Researcher: A phenylalanine on one of the target's helices meets both a helix and a strand of the binder. The target is an AsnC family transcriptional regulator from Pseudomonadota, and the design is an 88-residue minibinder.

Target sequence: MTFIVMVELERERIDQLDAFRRIVRKEVQVQQCYYVTGEADFTLICTARNMADFEALTQRLFFENANVRRFRTSVVMDRAKVGLSVSTEEE

Starting design: GIEVPRFNASPQMERFAKKVIKILDPVLEKHRGEVISAQVDIAADHVTIFITVHSSEAYNDVMRAFEEIAADAKRNGNSVALILDYER

Computed backbone of the complex, before any changes:
């Protein structure tokens, strides 16, 4: 199962952004983490075996982290295309 | 309650949305004080569920309800999505 999670932190000092990155880097179920523009601070691509496994993941990453103010979860219904390649050919 | 805006809703999606709401209603009632907002958008070929909660218990129960909704949608060829917000 794949989930897209947009995370907003309560405090956004450089050390607190780095603390969140360190938590995420240790978490094997977080496949990608982006520091983004907009209302959210980070966008995560997460995987889980099933719904119970995802509940455990959200507990560790978000509910037990007092600096997480908000998070929005989109359940991925289909992985129609996955990739990050950027063309280096000039037009 | 649940807000239900329509965007060229088809009869098939209206019938499907009634099933979605029947599954969601008891969950949202159980967590009444913890649900900030709930909305089910009915389009021509798709239903989108938007829920905002402020407890882990409500978050988890909505996610479990969606697992049931998604399984039903897959069996019957209906298209559904969930966007679930948690606010501390």
């Amino acid at each position: 199962m794949t989930f897209i999670v947009m995370v907003e932190l309560e405090r956004e000092r450089i050390d607190q952004l780095d603390a969140f990155r360190r938590i995420v880097r240790k978490e094997v179920q977080v496949q990608q983490c982006y520091y983004v523009t907009g209302e959210a601070d980070f966008t995560l691509i997460c995987t889980a075996r099933n719904m119970a496994d995802f509940e455990a993941l959200t507990q560790r990453l978000f509910f037990e982290n007092a600096n997480v103010r908000r998070f929005r979860t989109s359940v991925v219904m289909d992985r129609a295309k996955v990739g990050l390649s950027v063309s280096t050919e000039e037009e | 309650g649940i807000e239900v805006p329509r965007f060229n809703a088809s009869p098939q999606m209206e019938r499907f949305a009634k099933k979605v709401i029947k599954i969601l209603d008891p969950v949202l009632e159980k967590h009444r004080g913890e649900v900030i907002s709930a909305q089910v958008d009915i389009a021509a070929d798709h239903v989108t569920i938007f829920i905002t909660v402020h407890s882990s218990e409500a978050y988890n129960d909505v996610m479990r309800a969606f697992e049931e909704i998604a399984a039903d949608a897959k069996r019957n060829g209906n298209s559904v999505a969930l966007i679930l917000d948690y606010e501390r």

How do they fit together?

Modeller: That residue is the target's Phe63. The binder's second helix lies across the target's helical and strand surfaces, while its third strand pairs with the target strand around Phe71 and Thr73. All structures and outcomes here are computed, with no experimental test behind them. Each variant changes the binder and is compared with the template, the best design so far.

Researcher: What about Phe66Tyr and Glu67Lys in the helix, with Tyr86Gln and Glu87Gln in the strand?

Modeller: Phe66 packs against target Val75 and Met77, Glu67 against target Met51, and Tyr86 against target Phe63 and Phe71. Glu87 forms a salt bridge with target Arg70. The variant is predicted to bind far worse, with no reliable placement on the target. Losing a ring and a charge pair could contribute, but the changes cannot be separated.

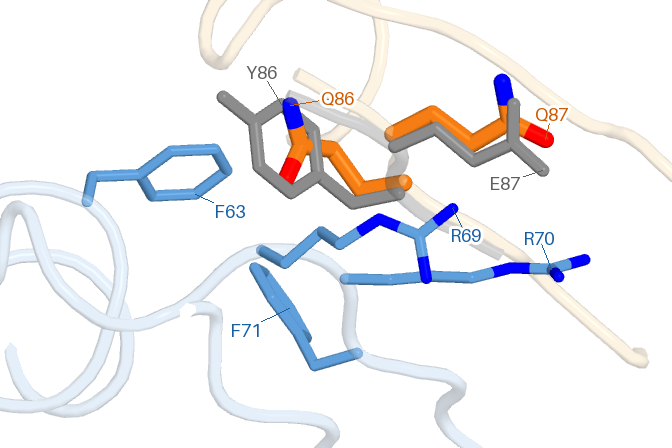
Tyr86Gln and Glu87Gln near target Phe63, Arg70 and Phe71, with old side chains gray, new ones orange and target residues blue. Throughout, dashed lines are the polar contacts of just the one model drawn; the text counts only contacts that most of the models share.

Researcher: And Leu82Lys, where the strand leucine only grazes target Thr73, Ser74 and Val75?

Modeller: Predicted binding is far worse. Lysine reaches target Val75, but binder Met63 and Phe66 lose hold of it, and Phe66 also leaves target Met77. A charge probably disrupts this nonpolar cluster.

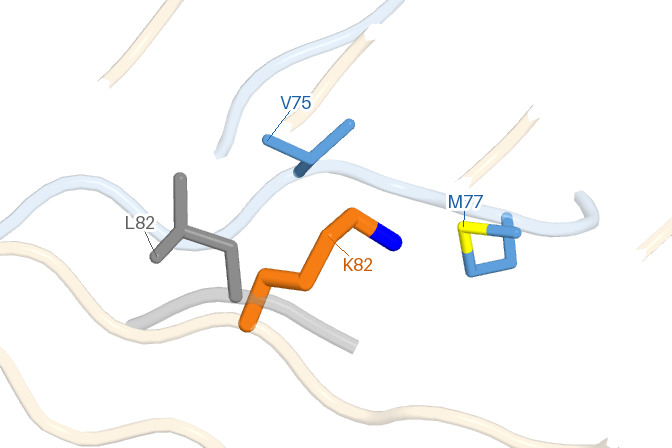
Leu82Lys beside target Val75 and Met77.

Researcher: Suppose we combine Glu3Phe, Arg15Lys, Ser56Lys and Met63Leu.

Modeller: Glu3 and Arg15 have no lasting target contact. In the second helix, Ser56 touches target Phe63, and Met63 lies against target Met51, Phe54, Thr73 and Val75. This is predicted to bind about as well, so the template stays. Lys56 adds a hydrogen bond to target Gln59, while Leu63 keeps only target Met51 and Phe54. A gain and a loss may cancel.

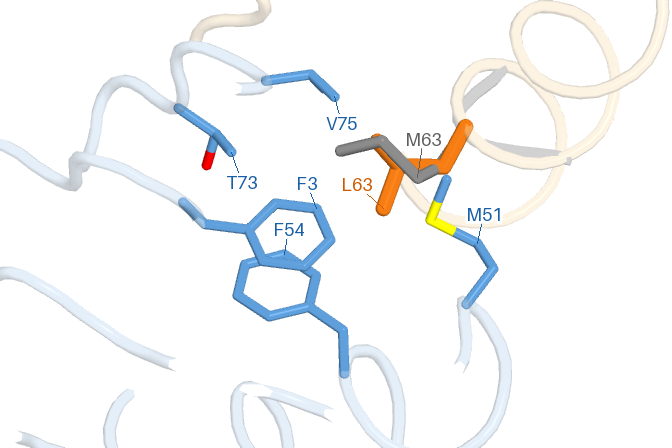
Met63Leu among target Met51, Phe54, Thr73 and Val75.

Researcher: How does Ser56Thr fare with Arg88Glu?

Modeller: Ser56 rests on target Phe63. Arg88, at the binder's tail, hydrogen-bonds to the backbone of target Phe62, Asn65 and Val68, and both packs and pairs backbones with target Arg69. The variant is predicted to bind worse. Thr56 preserves its contact, but Glu88 retains only the backbone pairing. Glutamate cannot donate side-chain hydrogen bonds to carbonyls, making it the likelier cause.

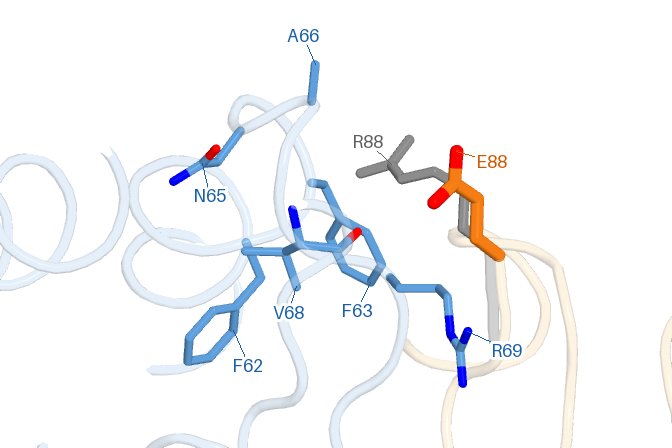
Arg88Glu near target Phe62, Asn65, Val68 and Arg69.

Researcher: What if Arg88Glu accompanies the helix changes Asn60Gln, Arg64Ile and Glu67Arg?

Modeller: Asn60 touches target Glu55, Arg64 forms a salt bridge with it, Glu67 meets target Met51, and Arg88 holds the target loop. The model expects far worse binding and finds no convincing complex. The helix changes seem to add to the damage, though none is isolated.

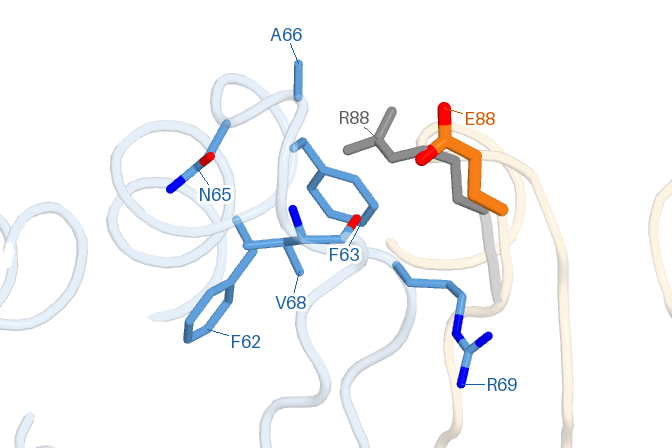
Arg88Glu with the target segment spanning Phe62 to Arg69.

Researcher: Take Ser56Asn with Ile83Leu, Leu84Phe and Asp85Met along the strand.

Modeller: Ser56 touches target Phe63, and Leu84 pairs backbones with target Thr73. Ile83 and Asp85 lie against target Arg72, the aspartate forming a salt bridge. This is predicted to bind far worse, and its position is uncertain. Rewriting consecutive residues may upset the strand pairing.

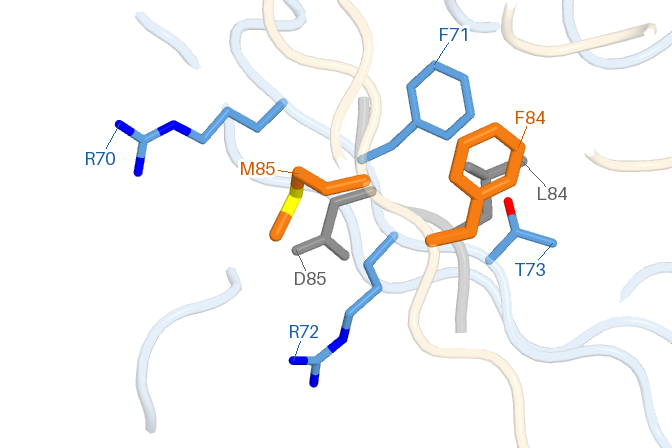
Asp85Met and Leu84Phe opposite target Arg70, Phe71, Arg72 and Thr73.

Researcher: And just Leu84Phe with Asp85Tyr, at that same backbone pairing and salt bridge?

Modeller: The prediction is for far worse binding. Phe84 still pairs with target Thr73, and Tyr85 lies against target Arg70 and Arg72, but the salt bridge goes. The binder's helix also loses contacts with target Thr58, Val75 and Met77. Either the missing charge or the added bulk could be responsible.

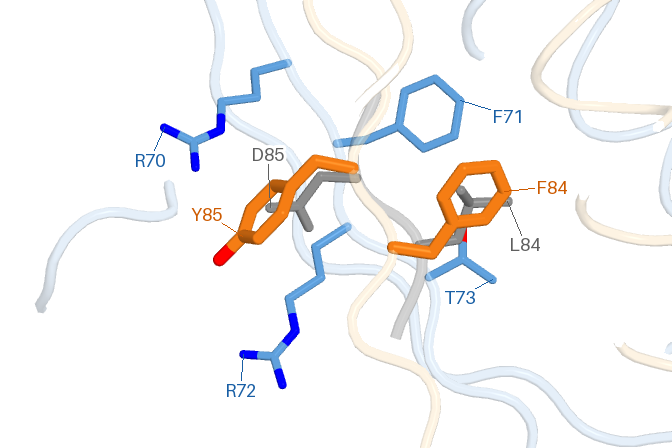
Leu84Phe and Asp85Tyr along the target strand from Arg70 to Thr73.

Researcher: What does Phe66Arg do alone, replacing the ring against target Val75 and Met77?

Modeller: It is predicted to bind far worse. Arginine touches only Val75 of that pair, and binder Met63 slips off that valine. A charged group seems a poor substitute for a ring on this hydrophobic patch.

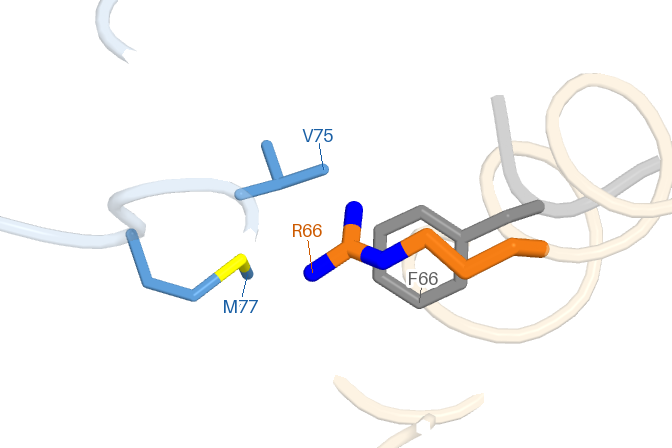
Phe66Arg beside target Val75 and Met77.

Researcher: Consider Tyr86Trp. The tyrosine packs against target Phe63 and Phe71 and pairs backbones with the latter.

Modeller: This one is predicted to bind better and becomes the template. Tryptophan keeps those partners, although binder Tyr59 leaves target Thr58 and Arg88 loses its bond to target Phe62. The larger ring may cover the phenylalanines more fully, but the contacts alone do not explain the gain.

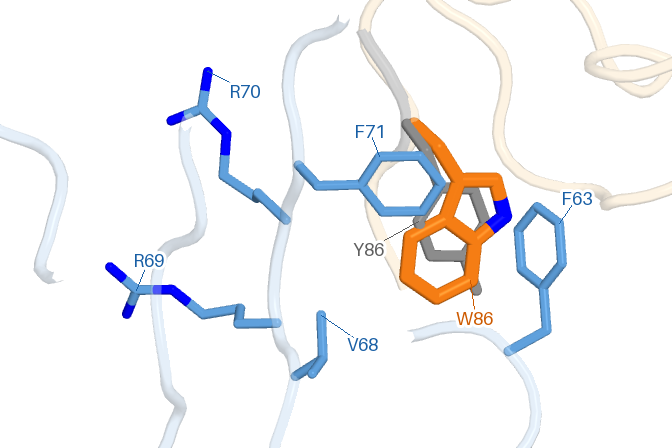
Tyr86Trp beside target Phe63 and Phe71.

Researcher: How about Arg88Lys?

Modeller: Arg88 now bonds to the backbone of target Asn65, Val68 and Arg69, and leans on target Ala66 and Arg69. Predicted binding is essentially unchanged, so arginine stays. Lysine keeps the Arg69 contacts, bonds to the backbone of target Ala66 and forms a salt bridge with target Glu10. Either long, positive hydrogen-bond donor appears to serve.

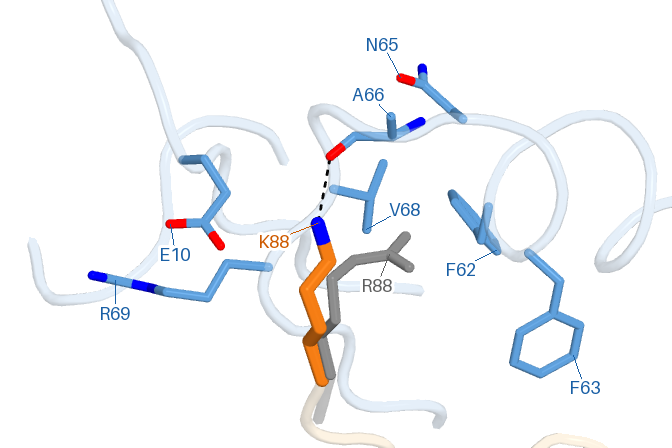
Arg88Lys near target Glu10, Asn65, Ala66, Val68 and Arg69.

Researcher: What happens with Ser56Lys and Arg64Pro, given that Ser56 touches target Phe63 and Arg64 has its salt bridge to target Glu55?

Modeller: The pair is predicted to bind better, and both changes enter the template. Lys56 keeps target Phe63 and hydrogen-bonds to target Gln59. Pro64 only brushes target Met51, but binder Asn60 now hydrogen-bonds to target Glu55, perhaps offsetting the lost bridge. Proline usually strains a helix, and Lys56 also appeared in a neutral variant, so neither earns the credit alone.

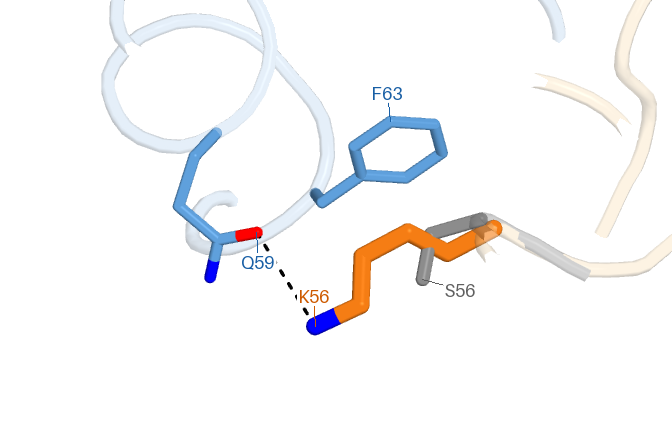
Ser56Lys beside target Gln59 and Phe63.

Researcher: And Trp86Val, where the ring currently lies against target Phe63, Arg70 and Phe71?

Modeller: With valine, the design is predicted to bind worse. The backbone pairing and both phenylalanine contacts survive, but the one with target Arg70 goes. Valine suits strands, yet probably buries too little of this aromatic surface.

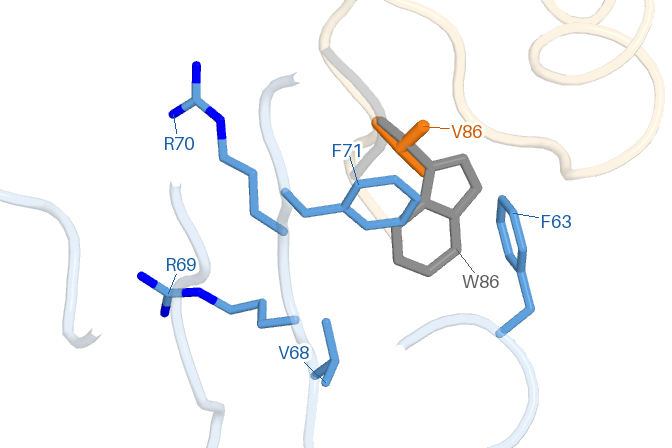
Trp86Val near target Phe63, Arg70 and Phe71.

Researcher: What of Lys56Leu with Glu67Trp?

Modeller: Lys56 contacts target Gln59 and Phe63, while Glu67 now touches target Met1 and Met51. Far worse binding is predicted. Trp67 adds target Phe3 and Val75, but Leu56 cannot bond to target Gln59, and binder Asn60 loses its bond to target Glu55. Those losses, or a bulky ring shifting the helix, may outweigh the extra packing.

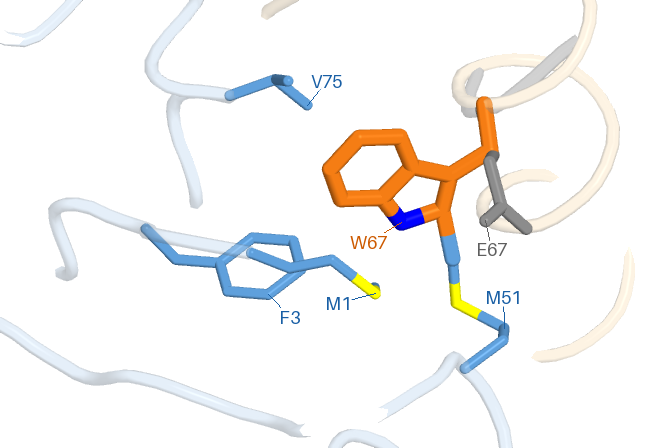
Glu67Trp among target Met1, Phe3, Met51 and Val75.

Researcher: Then take Phe50Ile, Glu57Asp, Glu67Met and Ala81Ser together.

Modeller: Phe50, on the second strand, packs against target Arg72, and Glu67 against target Met1 and Met51. Glu57 and Ala81 make no persistent target contact. The variant is predicted to bind better, and all four changes carry forward. Met67 reaches target Met1, Phe3, Met51 and Val75, as tryptophan did, while Ile50 scarcely meets target Arg72. A flexible nonpolar chain plausibly fits that patch better than a charge or a rigid ring, though Glu67Met is not isolated.

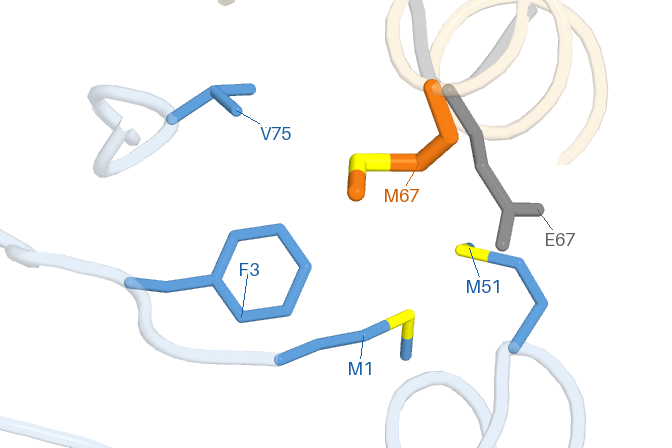
Glu67Met among target Met1, Phe3, Met51 and Val75.

Researcher: How do Lys56Glu and Phe66Arg fare, with Lys56 on target Gln59 and Phe63, and Phe66 on target Val75?

Modeller: They are predicted to bind far worse. Glu56 keeps target Phe63 but loses the hydrogen bond. Arg66 trades its packing for a bond to the backbone of target Thr73, and neighboring helix contacts loosen. Since Phe66Arg was already costly alone, it may explain much of this.

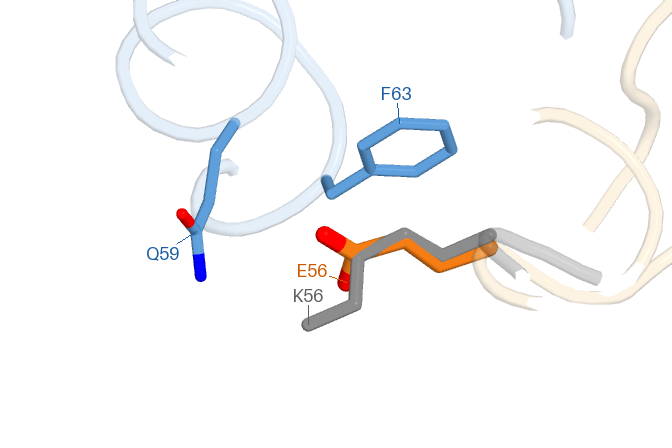
Lys56Glu beside target Gln59 and Phe63.

Researcher: And Phe66Leu with Leu82His? Both residues now pack against target Val75, and Leu82 also pairs backbones with it.

Modeller: Here the computed binding is far worse. Leu66 has no stable target contact, and His82 touches the valine without the backbone bond. Binder Met63 also loses target Phe3 and Phe54. A shorter side chain and a more polar one together seem to loosen the cluster.

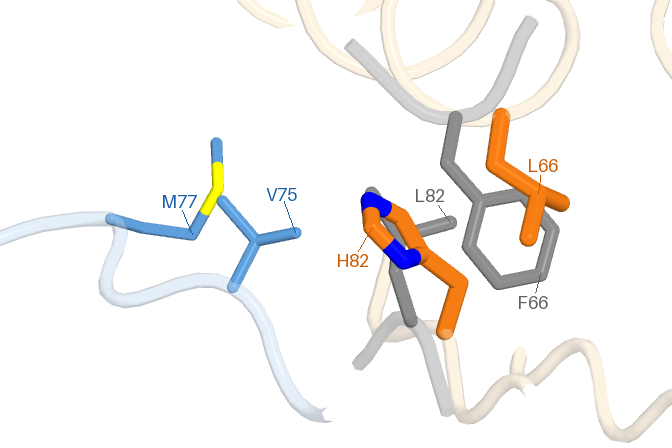
Leu82His and Phe66Leu near target Val75 and Met77.

Researcher: What about Pro64Ala with Arg88Leu?

Modeller: Pro64 now packs against target Met51, and Arg88 still bonds to the backbone of target Asn65 and Val68. The variant is predicted to bind worse. Ala64 has no regular partner, and Leu88 keeps only its contacts with target Arg69. Helix packing shifts too, with gains and losses. The missing donor at 88 fits the glutamate result, but alanine may share the cost.

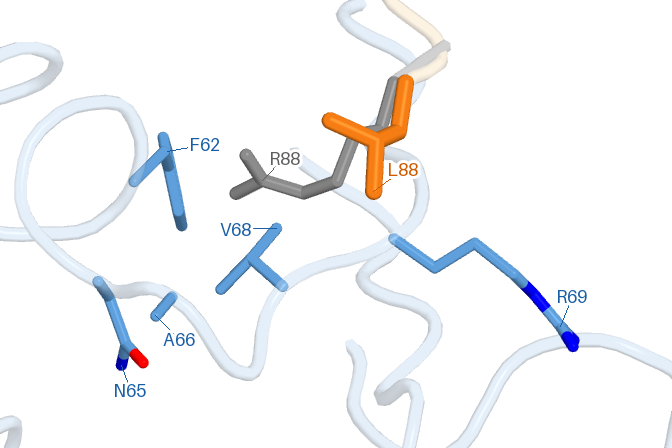
Arg88Leu near target Asn65, Ala66, Val68 and Arg69.

Researcher: Which design comes out best overall?

Modeller: It carries Phe50Ile, Ser56Lys, Glu57Asp, Arg64Pro, Glu67Met, Ala81Ser and Tyr86Trp. It is predicted to bind far better than the start, with a confidently modelled interface.

Final design: GIEVPRFNASPQMERFAKKVIKILDPVLEKHRGEVISAQVDIAADHVTIIITVHSKDAYNDVMPAFMEIAADAKRNGNSVSLILDWER

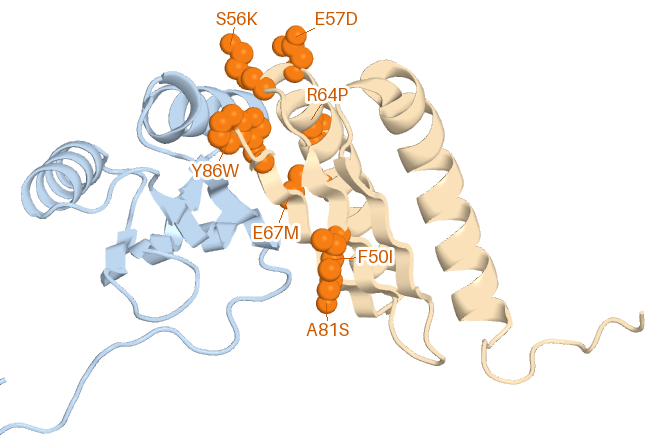
The whole final complex, with the target pale blue, the binder pale orange and side chains that differ from the start as orange spheres.

Researcher: So what does this target want from a binder?

Modeller: The predictions favor a strand paired along target Arg69 to Val75, beside a helix covering the hydrophobic surface. On the binder's strand, they favor a large aromatic at 86, with tryptophan ahead of tyrosine, and leucine at 82 beside target Val75. Position 88 suits arginine or lysine facing the target loop. Keeping Leu84 and Asp85, the latter opposite target Arg70 and Arg72, also looks prudent, though neither was changed alone.

On the binder's helix, they favor Phe66 against target Val75. Evidence from combined changes supports Met67 on the patch around target Met51 and Lys56 beside target Gln59. Tyr59 and Met63 supply central packing, although Tyr59 was never varied and leucine at 63 was tolerated in combination.

The predictions argue against positive charges at 66 or 82, a small side chain at 86 and, less directly, losing the donor at 88 or putting bulky rings at 67, 84 or 85.